The most telling feature of this site is a phenylalanine next to the target's first residue, an exposed aromatic ring that a small binder can cover with greasy side chains. The target is a glycerophosphodiester phosphodiesterase from Sporomusaceae, possibly just one domain of it. The binder is an 82-residue minibinder.

Target sequence: MFLNRIIISSFYHPSLCKIKELDNRFKTGVLFDSRPVDVLSLIKQTNADYLHPHWHYLDSEWIKSACEAGIGVNSYTINTPEEFAFANKLSLNGIFSDYPDRWLKG

Starting binder sequence: NNIRRARWTLPLPGEDPDLDVTLEIEIVVDGDIITATASLTVGDETVTETVIFPKDAPMAVIRLRDGLERPWVIIFPPDDDN

Predicted complex (target, then binder):
Amino acid sequence: MFLNRIIISSFYHPSLCKIKELDNRFKTGVLFDSRPVDVLSLIKQTNADYLHPHWHYLDSEWIKSACEAGIGVNSYTINTPEEFAFANKLSLNGIFSDYPDRWLKG
Amino acid sequence: NNIRRARWTLPLPGEDPDLDVTLEIEIVVDGDIITATASLTVGDETVTETVIFPKDAPMAVIRLRDGLERPWVIIFPPDDDN
Repeated sequence: MFLNRIIISSFYHPSLCKIKELDNRFKTGVLFDSRPVDVLSLIKQTNADYLHPHWHYLDSEWIKSACEAGIGVNSYTINTPEEFAFANKLSLNGIFSDYPDRWLKG
Repeated sequence: NNIRRARWTLPLPGEDPDLDVTLEIEIVVDGDIITATASLTVGDETVTETVIFPKDAPMAVIRLRDGLERPWVIIFPPDDDN
């Protein structure tokens, strides 16, 4: 009932695996600040629902690949006007920000 | 509308095998208002944060830090996917 209201995200990826083991209805996100060779393998290894990369490692081609695989990408931490401009050029699912009211106008 | 609650207690692995790690999440819905509380316990230390938001808010986020300064992020996206 409320599980679709929660996404649990962690840099400690074994916890994401444990959460899915306890109840696979939990939505989880993989926090990372690196560029793995195959970013979708992070999803496969954890059964996570989202990729939560640092914005520095984003590019439009792998975001497009994640979207085509049905994987949402939420990036952190988008705070400055330059960072918002960069993020708005990408097909992100969402962003993490200390100033979320600055995000994409609908 | 009735007040509705859900609570979860999630025992998790940690970096230090001698310290238990527990994440607790509670959501309380009272009409159009959601109160979300998350607690992270590492050993004997607990950090708790609460956020209150309308149920149609675009997103609400709780950031918890364990004693090793690694953030846990708990995100409450909108209920509707429209």

All structures and binding outcomes below were computed; none was measured.

That phenylalanine is the target's F2. In the starting model the binder's first two strands covered it with R4, A6, W8, I27 and V29. The binder's last strand ran beside the target strand I6–S10, with V73 and I75 pairing to S9 and I7 through their backbones and W72 lying against I8, S10 and S15. At one edge, the binder's R63 formed a salt bridge with the target's D98. Each round below changed the best design so far, called the parent.

### Round 1: A6L/L68V/P71T

Three mutations, A6L on the first strand, L68V in a loop and P71T on the last strand, gave a design expected to be a stronger binder than the start, and it became the parent. L6 stayed on the target's F2, and V68, like L68, had no steady contact. T71 gave up P71's contact with F11 and only grazed I8, S9 and S10. The binder shifted, and R70 and W72 gained backbone hydrogen bonds to F11, S10 and S9. Proline fits poorly in a paired strand, so its removal may have helped, but the three mutations were not separated.

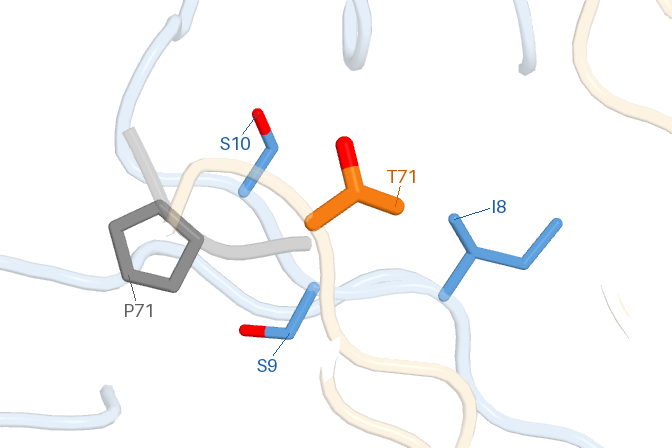
P71T, with the old side chain in gray, the new one in orange and the target's I8, S9 and S10 in blue. In every panel, a dashed line is a polar contact in that particular model; the discussion ignores those that don't recur across predictions.

### Round 2: E69W/R70Y/P77D

With E69W and R70Y on the last strand and P77D in the loop after it, the design scored below the parent in the predictions and was dropped. W69 gained contact with the target's F11 and Y12, where E69 had none. Y70 lay on F11 and still paired with it, but lost R70's backbone hydrogen bond to S10. D77 kept P77's backbone hydrogen bond to R5. The added aromatic surface evidently did not make up for what was lost, though no single mutation can be blamed.

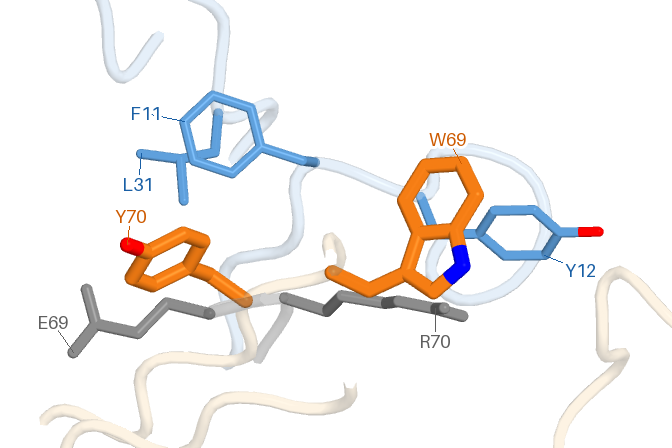
E69W and R70Y beside the target's F11, Y12 and L31.

### Round 3: R63Q

Changing R63 on the fifth strand to glutamine, R63Q, was expected to give a weaker binder, so the parent stayed. R63 had held the target's D98 in a salt bridge; Q63 had no steady contact. The binder also shifted, losing the backbone hydrogen bonds from R70 and W72 to S10, F11 and S9, while L12 reached K18 and I34 reached F2. Glutamine is polar but uncharged, which probably explains the lost hold on D98.

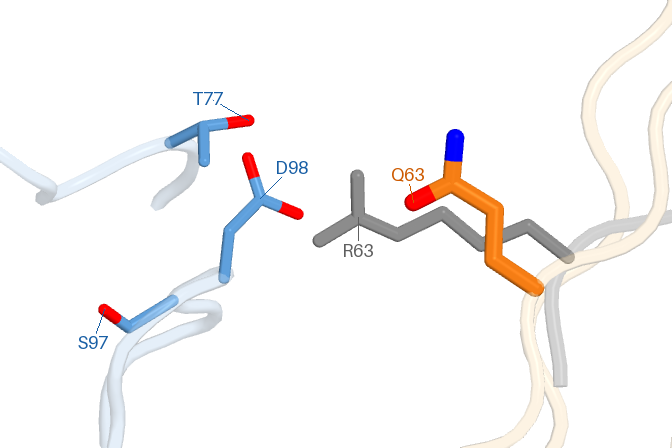
R63Q near the target's T77, S97 and D98.

### Round 4: L12Q/R63Y/R70I

This round joined L12Q, in the loop after the first strand, with R63Y and R70I, and the predictions placed it below the parent, which was kept. L12 had rested on the target's S15 and I19; Q12 touched nothing steadily. Y63 swapped the salt bridge with D98 for contact with F11 and L31. I70 lost both of R70's backbone hydrogen bonds, to S10 and F11. The binder settled in a different pose, so the separate effects cannot be untangled, but the loss of charge at 63 may have contributed.

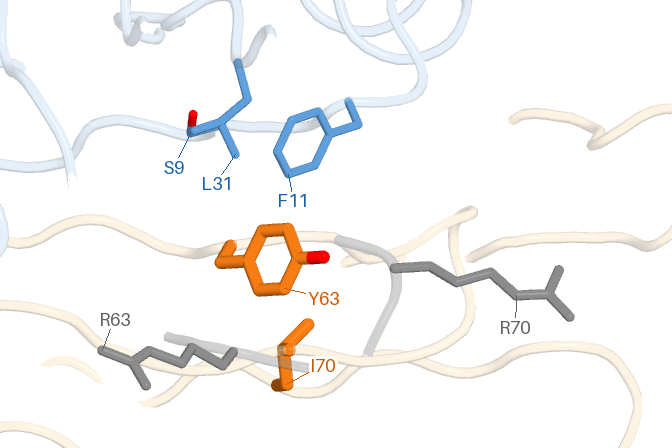
R63Y and R70I near the target's S9, F11 and L31.

### Round 5: W72F

One mutation in the middle of the last strand, W72F, was expected to make a much weaker binder, and the parent remained. W72 had paired with the target's S9 and covered L31, Y76 and F96. F72 lay against S10 and S15 instead, without the pairing. Elsewhere, L6 moved from F2 to F26, and W8 left L3 and I6 for I19. Phenylalanine is also aromatic but smaller, so it may fill this spot less well.

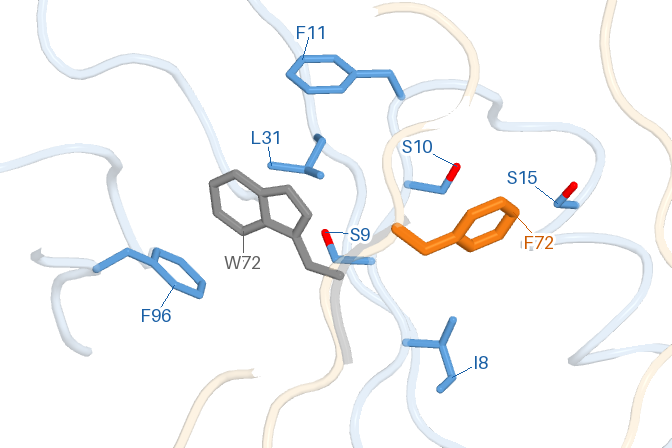
W72F among the target's S9, S10, S15, L31 and F96.

### Round 6: L6M/L23E/E69P

L6M on the first strand, L23E on the second and E69P on the last together scored far below the parent, which was not replaced. M6 left the target's F2 for I19, L22 and F26. L23 had sat on I8; E23 formed a hydrogen bond to S15 instead. Position 69 had no steady contact before or after. The pose was different throughout. Putting a charged side chain where a greasy one had covered I8 is a likely cost, but this round does not isolate it.

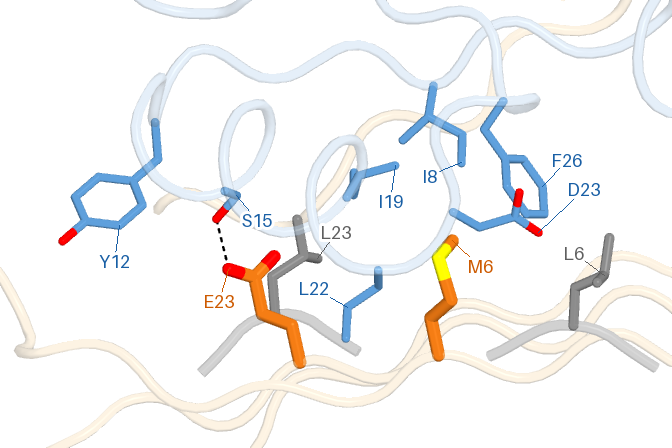
L6M and L23E near the target's I8, S15, I19, L22 and F26.

### Round 7: L23I/M59L/I74V

Three mild swaps between greasy residues, L23I, M59L in a loop and I74V on the last strand, were expected to bind far more weakly, and the parent stood. I23 lost L23's contact with the target's I8. L59 grazed I95 just as M59 had, and V74 kept the pairing with I7 and the contacts with I7 and F96. Nearby, I75 came off F2 while P78 reached R5. These small changes do not account for so large a predicted drop.

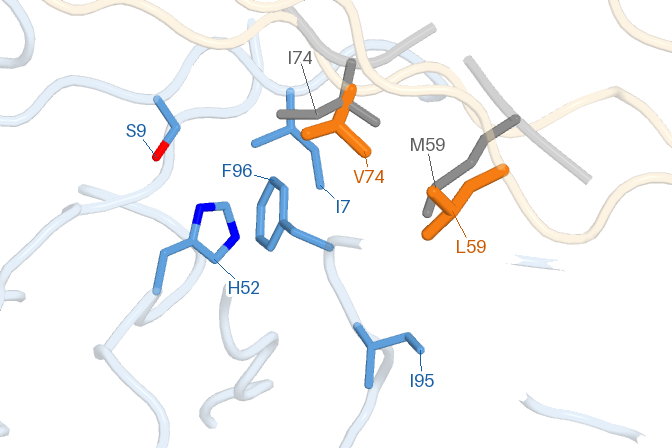
M59L and I74V near the target's I7, S9, I95 and F96.

### Round 8: E15W

In the loop between the first two strands, E15W was predicted to improve on the parent and took its place. The contacts give little reason. E15 had lain against the target's Y12, while W15 only grazed it; V68 now touched Y12 instead. An aromatic residue close to a tyrosine is reasonable chemistry, but this model shows no firm contact between them.

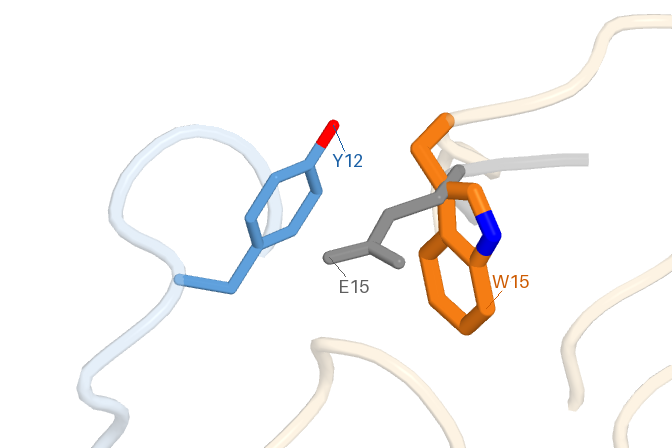
E15W beside the target's Y12.

### Round 9: R70F

R70F, on the last strand, was expected to be a weaker binder, and the parent was retained. F70 kept everything R70 had: backbone hydrogen bonds to the target's S10 and F11, and contact with F11's ring. The changes were next door, where E69 traded its hydrogen bond to S10 for contact with Y12, and V68 left Y12. What clearly disappeared at 70 was the positive charge, which may matter even though no listed contact depends on it.

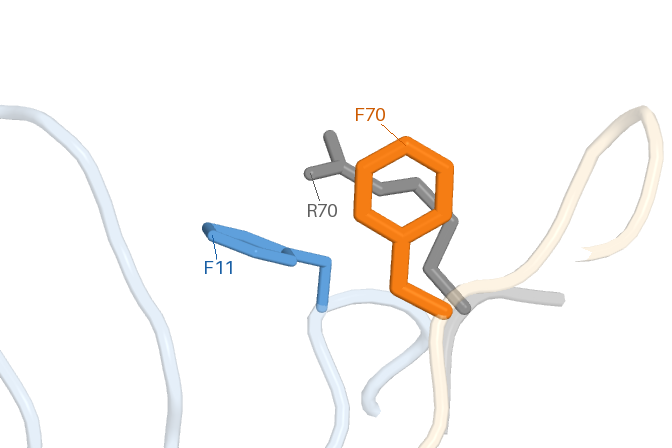
R70F against the target's F11.

### Round 10: L6R/L12A/V73I

L6R on the first strand, L12A in the following loop and V73I on the last strand made a design that scored far below the parent, so none was carried forward. R6 left the target's F2 for F26 and formed a salt bridge with D23, but also sat close to R25, which has the same charge. A12 lost L12's contacts with S15 and I19, gaining a backbone hydrogen bond to Y12. I73 grazed I6 and I7 as V73 had. W8 left L3 and I6 as the binder shifted. Repulsion from R25 may have offset the new salt bridge.

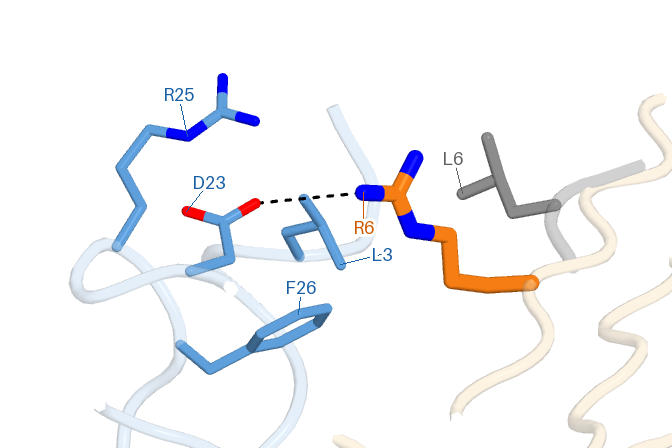
L6R near the target's L3, D23, R25 and F26.

### Round 11: W72F

W72F was tried again, now on the parent carrying W15, and was once more expected to be a weaker binder, this time by a less dramatic margin. The parent stayed. W72 had paired with the target's S9 and covered F11, L31, Y76 and F96; F72 again moved to S10 and S15. E69 lost its hydrogen bonds to those two serines, while W15 settled on Y12. As before, the smaller ring probably could not replace tryptophan's broad contact.

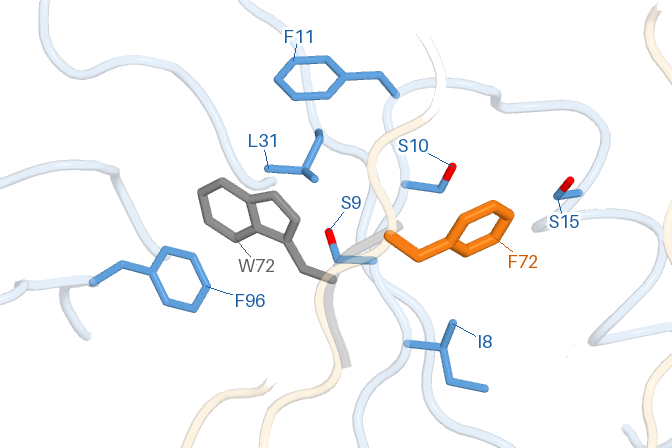
W72F in the W15 background, near the target's S9, F11, S15, L31 and F96.

### Round 12: L6E/L12Y/R63L

The combination of L6E, L12Y and R63L was predicted to bind far more weakly than the parent, which was kept. In the parent, L6 covered the target's F2, L12 rested on S15 and I19, and R63 held D98. The model of the new design was too uncertain for its contacts to be read. E6 would bring charge to a greasy spot and L63 would remove it from beside D98, so either could have hurt.

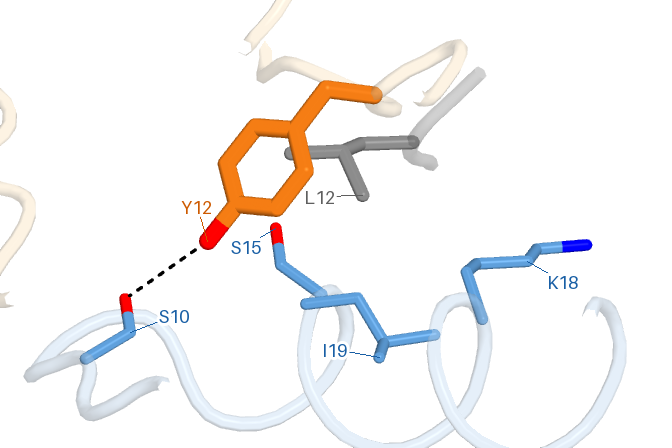
L12Y near the target's S10, S15, K18 and I19.

### Round 13: L23E

Alone this time, L23E on the second strand scored far below the parent and was not kept. L23 had covered the target's I8; E23 formed a hydrogen bond to S15 instead. The binder shifted with it: L6 moved from F2 to F26, W8 left L3 and I6, and R4 came near the like-charged R25. A charged residue suits a greasy neighbor such as I8 badly, and the hydrogen bond apparently did not compensate.

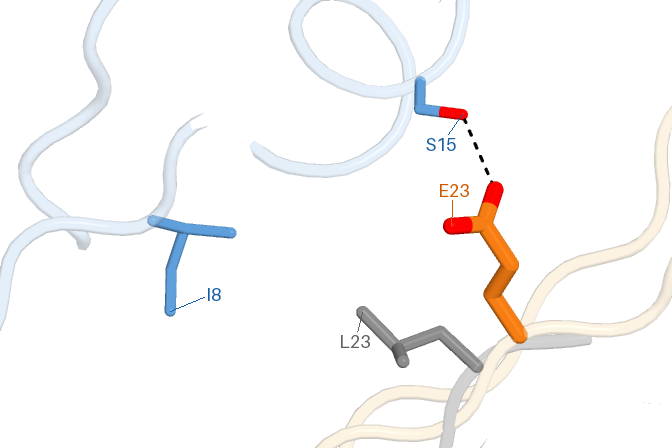
L23E between the target's I8 and S15.

### Round 14: P13M/T71N/W72I

P13M in the loop after the first strand, with T71N and W72I on the last strand, was expected to give a weaker binder than the parent, which remained. M13 kept contact with the target's K18 but lost P14 and S15. N71 reached F11. I72 lost the pairing with S9 and the cover over F11, L31, Y76 and F96, only grazing I8, S9 and S10. Losing a large aromatic side chain at 72 is a plausible cause, though three mutations changed at once.

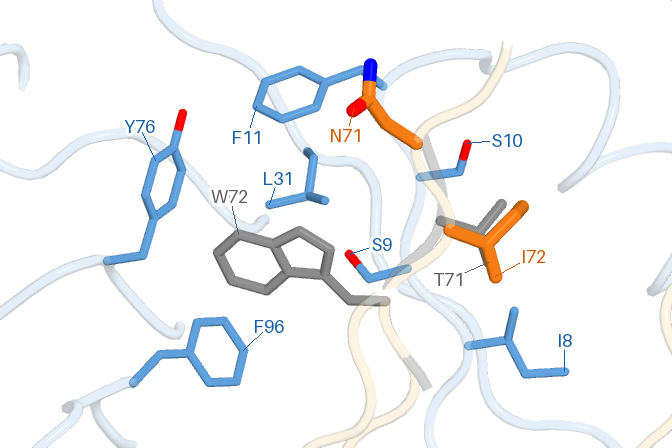
T71N and W72I near the target's S9, F11, L31, Y76 and F96.

### Round 15: W15D/V61M/D66N

W15D in the loop, with V61M and D66N on the fifth strand, was expected to be a stronger binder, and it became the parent. D15 grazed the target's Y12 as W15 had, and N66, like D66, had no steady contact. M61 lay firmly against F96 and S97, where V61 had only brushed F96. G14 gained a backbone hydrogen bond to Y12, and P58 reached D101 and L104. Methionine's longer greasy side chain may explain part of the gain, but the mutations were not tested apart.

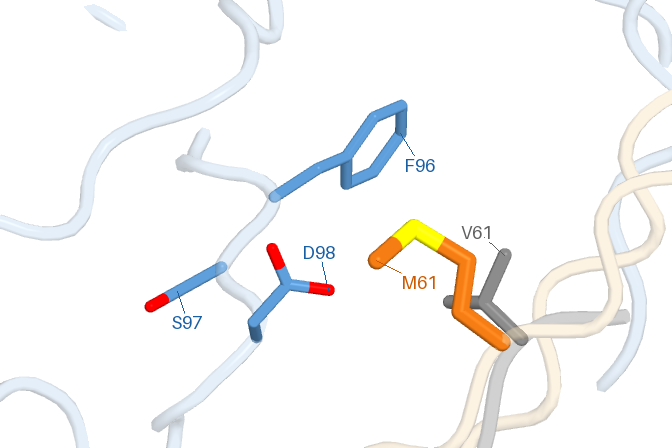
V61M near the target's F96, S97 and D98.

### Round 16: I27L/E69D/I74A

I27L on the second strand, with E69D and I74A on the last, scored below the parent in the predictions and was set aside. L27 kept the target's F2 and added I6. D69 lost E69's hydrogen bonds to S10 and S15. A74 still paired with I7 and touched F96, but no longer covered I7's side chain. D15 gained hydrogen bonds to Y12, while G14 lost its own. Shorter side chains at 69 and 74 probably reached less of the target, though their shares are unknown.

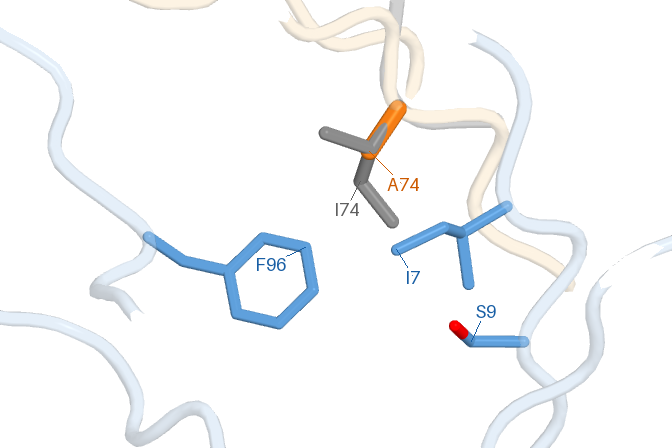
I74A near the target's I7, S9 and F96.

### Round 17: L23F/R70K/F76M

L23F on the second strand, R70K on the last and F76M in the loop after it left predicted binding about level with the parent, which was kept. F23 still covered the target's I8, and K70 kept R70's backbone hydrogen bonds to S10 and F11 and its contact with F11. M76 kept its pairing with R5 and contact with I7. Around them, M61 lost F96 and E69 lost its hydrogen bond to S10. K70 preserves the positive charge, which may be why it was tolerated.

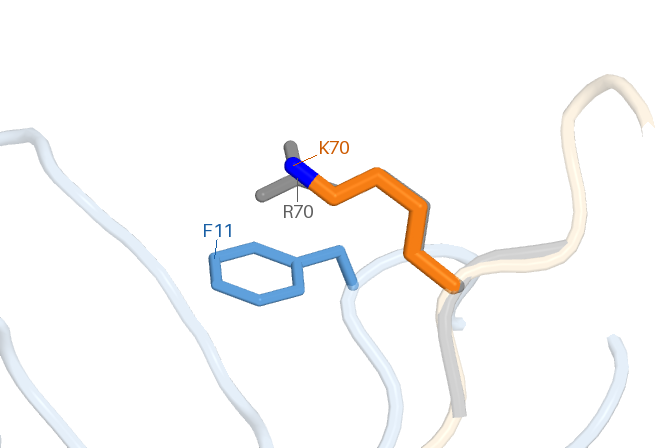
R70K against the target's F11.

### Round 18: L12K/D15M/P78E

L12K and D15M in the loop after the first strand, with P78E near the binder's end, were expected to weaken binding, and the parent held its place. K12 lost L12's contacts with the target's S15 and I19, and M15 no longer grazed Y12. E78 left F2 and only brushed R5. L6 also moved from F2 to F26, and W8 left L3 and I6 for S15. Charged residues replaced greasy contacts at 12 and 78, a likely but unseparated cost.

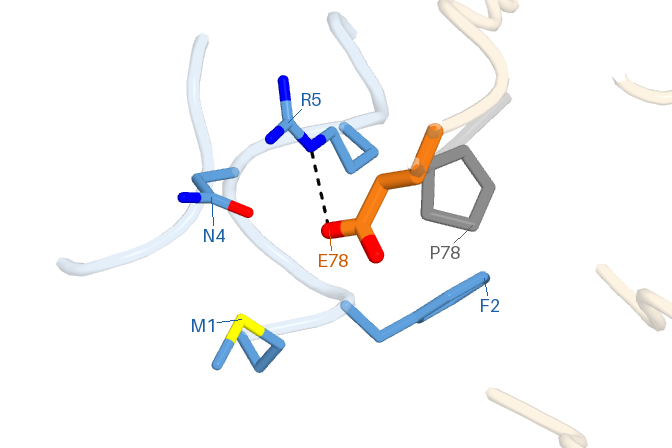
P78E near the target's M1, F2, N4 and R5.

### Round 19: P77K

P77K, in the loop after the last strand, scored far below the parent and was rejected. P77 had made one backbone hydrogen bond to the target's R5. K77 kept that, paired with R5, touched I7 and formed a side-chain hydrogen bond to N4's backbone. Against these gains, G14 lost its hydrogen bond to Y12, E69 lost one to S10, and V68 left Y12. Placing a positive lysine against R5 may be unfavorable, but the contacts do not explain a drop this large.

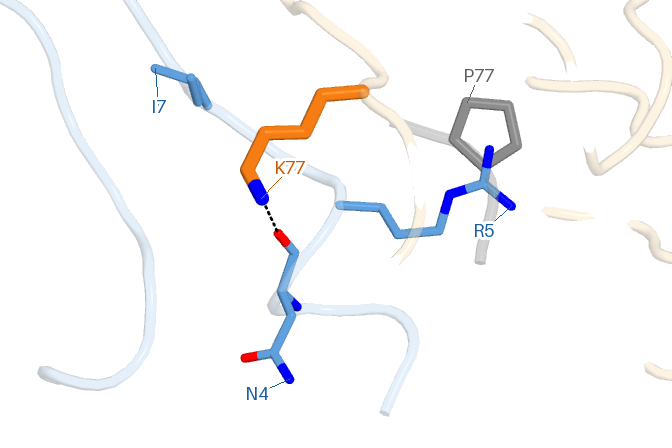
P77K near the target's N4, R5 and I7.

### The final design

The best design overall was the parent from round 15, predicted to be a far stronger binder than the start. It differs by A6L, E15D, V61M, D66N, L68V and P71T.

Final binder sequence: NNIRRLRWTLPLPGDDPDLDVTLEIEIVVDGDIITATASLTVGDETVTETVIFPKDAPMAMIRLRNGVERTWVIIFPPDDDN

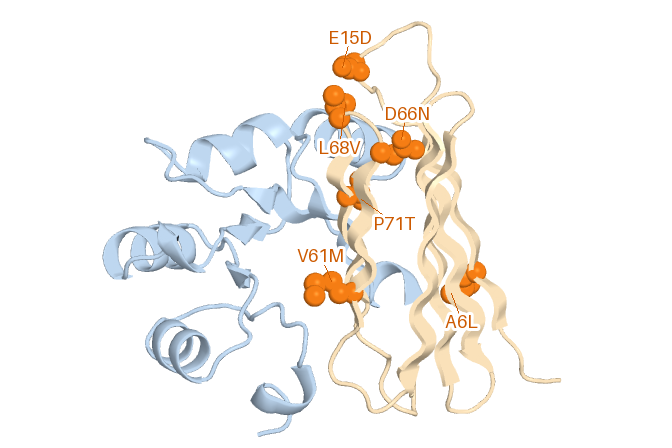
The whole final complex, with the target in pale blue, the binder in pale orange and the side chains that differ from the start as orange spheres.

### What this target wants from a binder

The predictions favor a binder whose last strand pairs with the target's I7, S9 and F11 while greasy side chains cover the surfaces on either side. Position 72 is best supported: it wants tryptophan, over F11, L31, Y76 and F96. Phenylalanine was worse in both single tests, and isoleucine was worse in a combination.

Position 63 wants arginine facing D98. Glutamine alone was worse, as were combinations with tyrosine or leucine. Position 70 also seems to want a positive charge: phenylalanine alone was worse, while lysine was tolerated in a combination.

Position 23 should stay greasy against I8. Glutamate alone was strongly disfavored, and phenylalanine was tolerated in company, but the poor result with isoleucine, also in company, shows that greasiness may not be enough. Leucine looks best at 6, over F2, and at 12, over S15 and I19, though every test there was part of a combination. The same doubt applies to methionine at 61, against F96 and S97, and to glutamate at 69, which hydrogen-bonds to S10 and S15.

Position 15 is less clear: tryptophan beat glutamate alone, yet aspartate came in with a better combination. The things to avoid are charge over the greasy patch around F2 and I8, loss of the arginine facing D98, a smaller residue in place of W72, and lysine at 77 beside R5.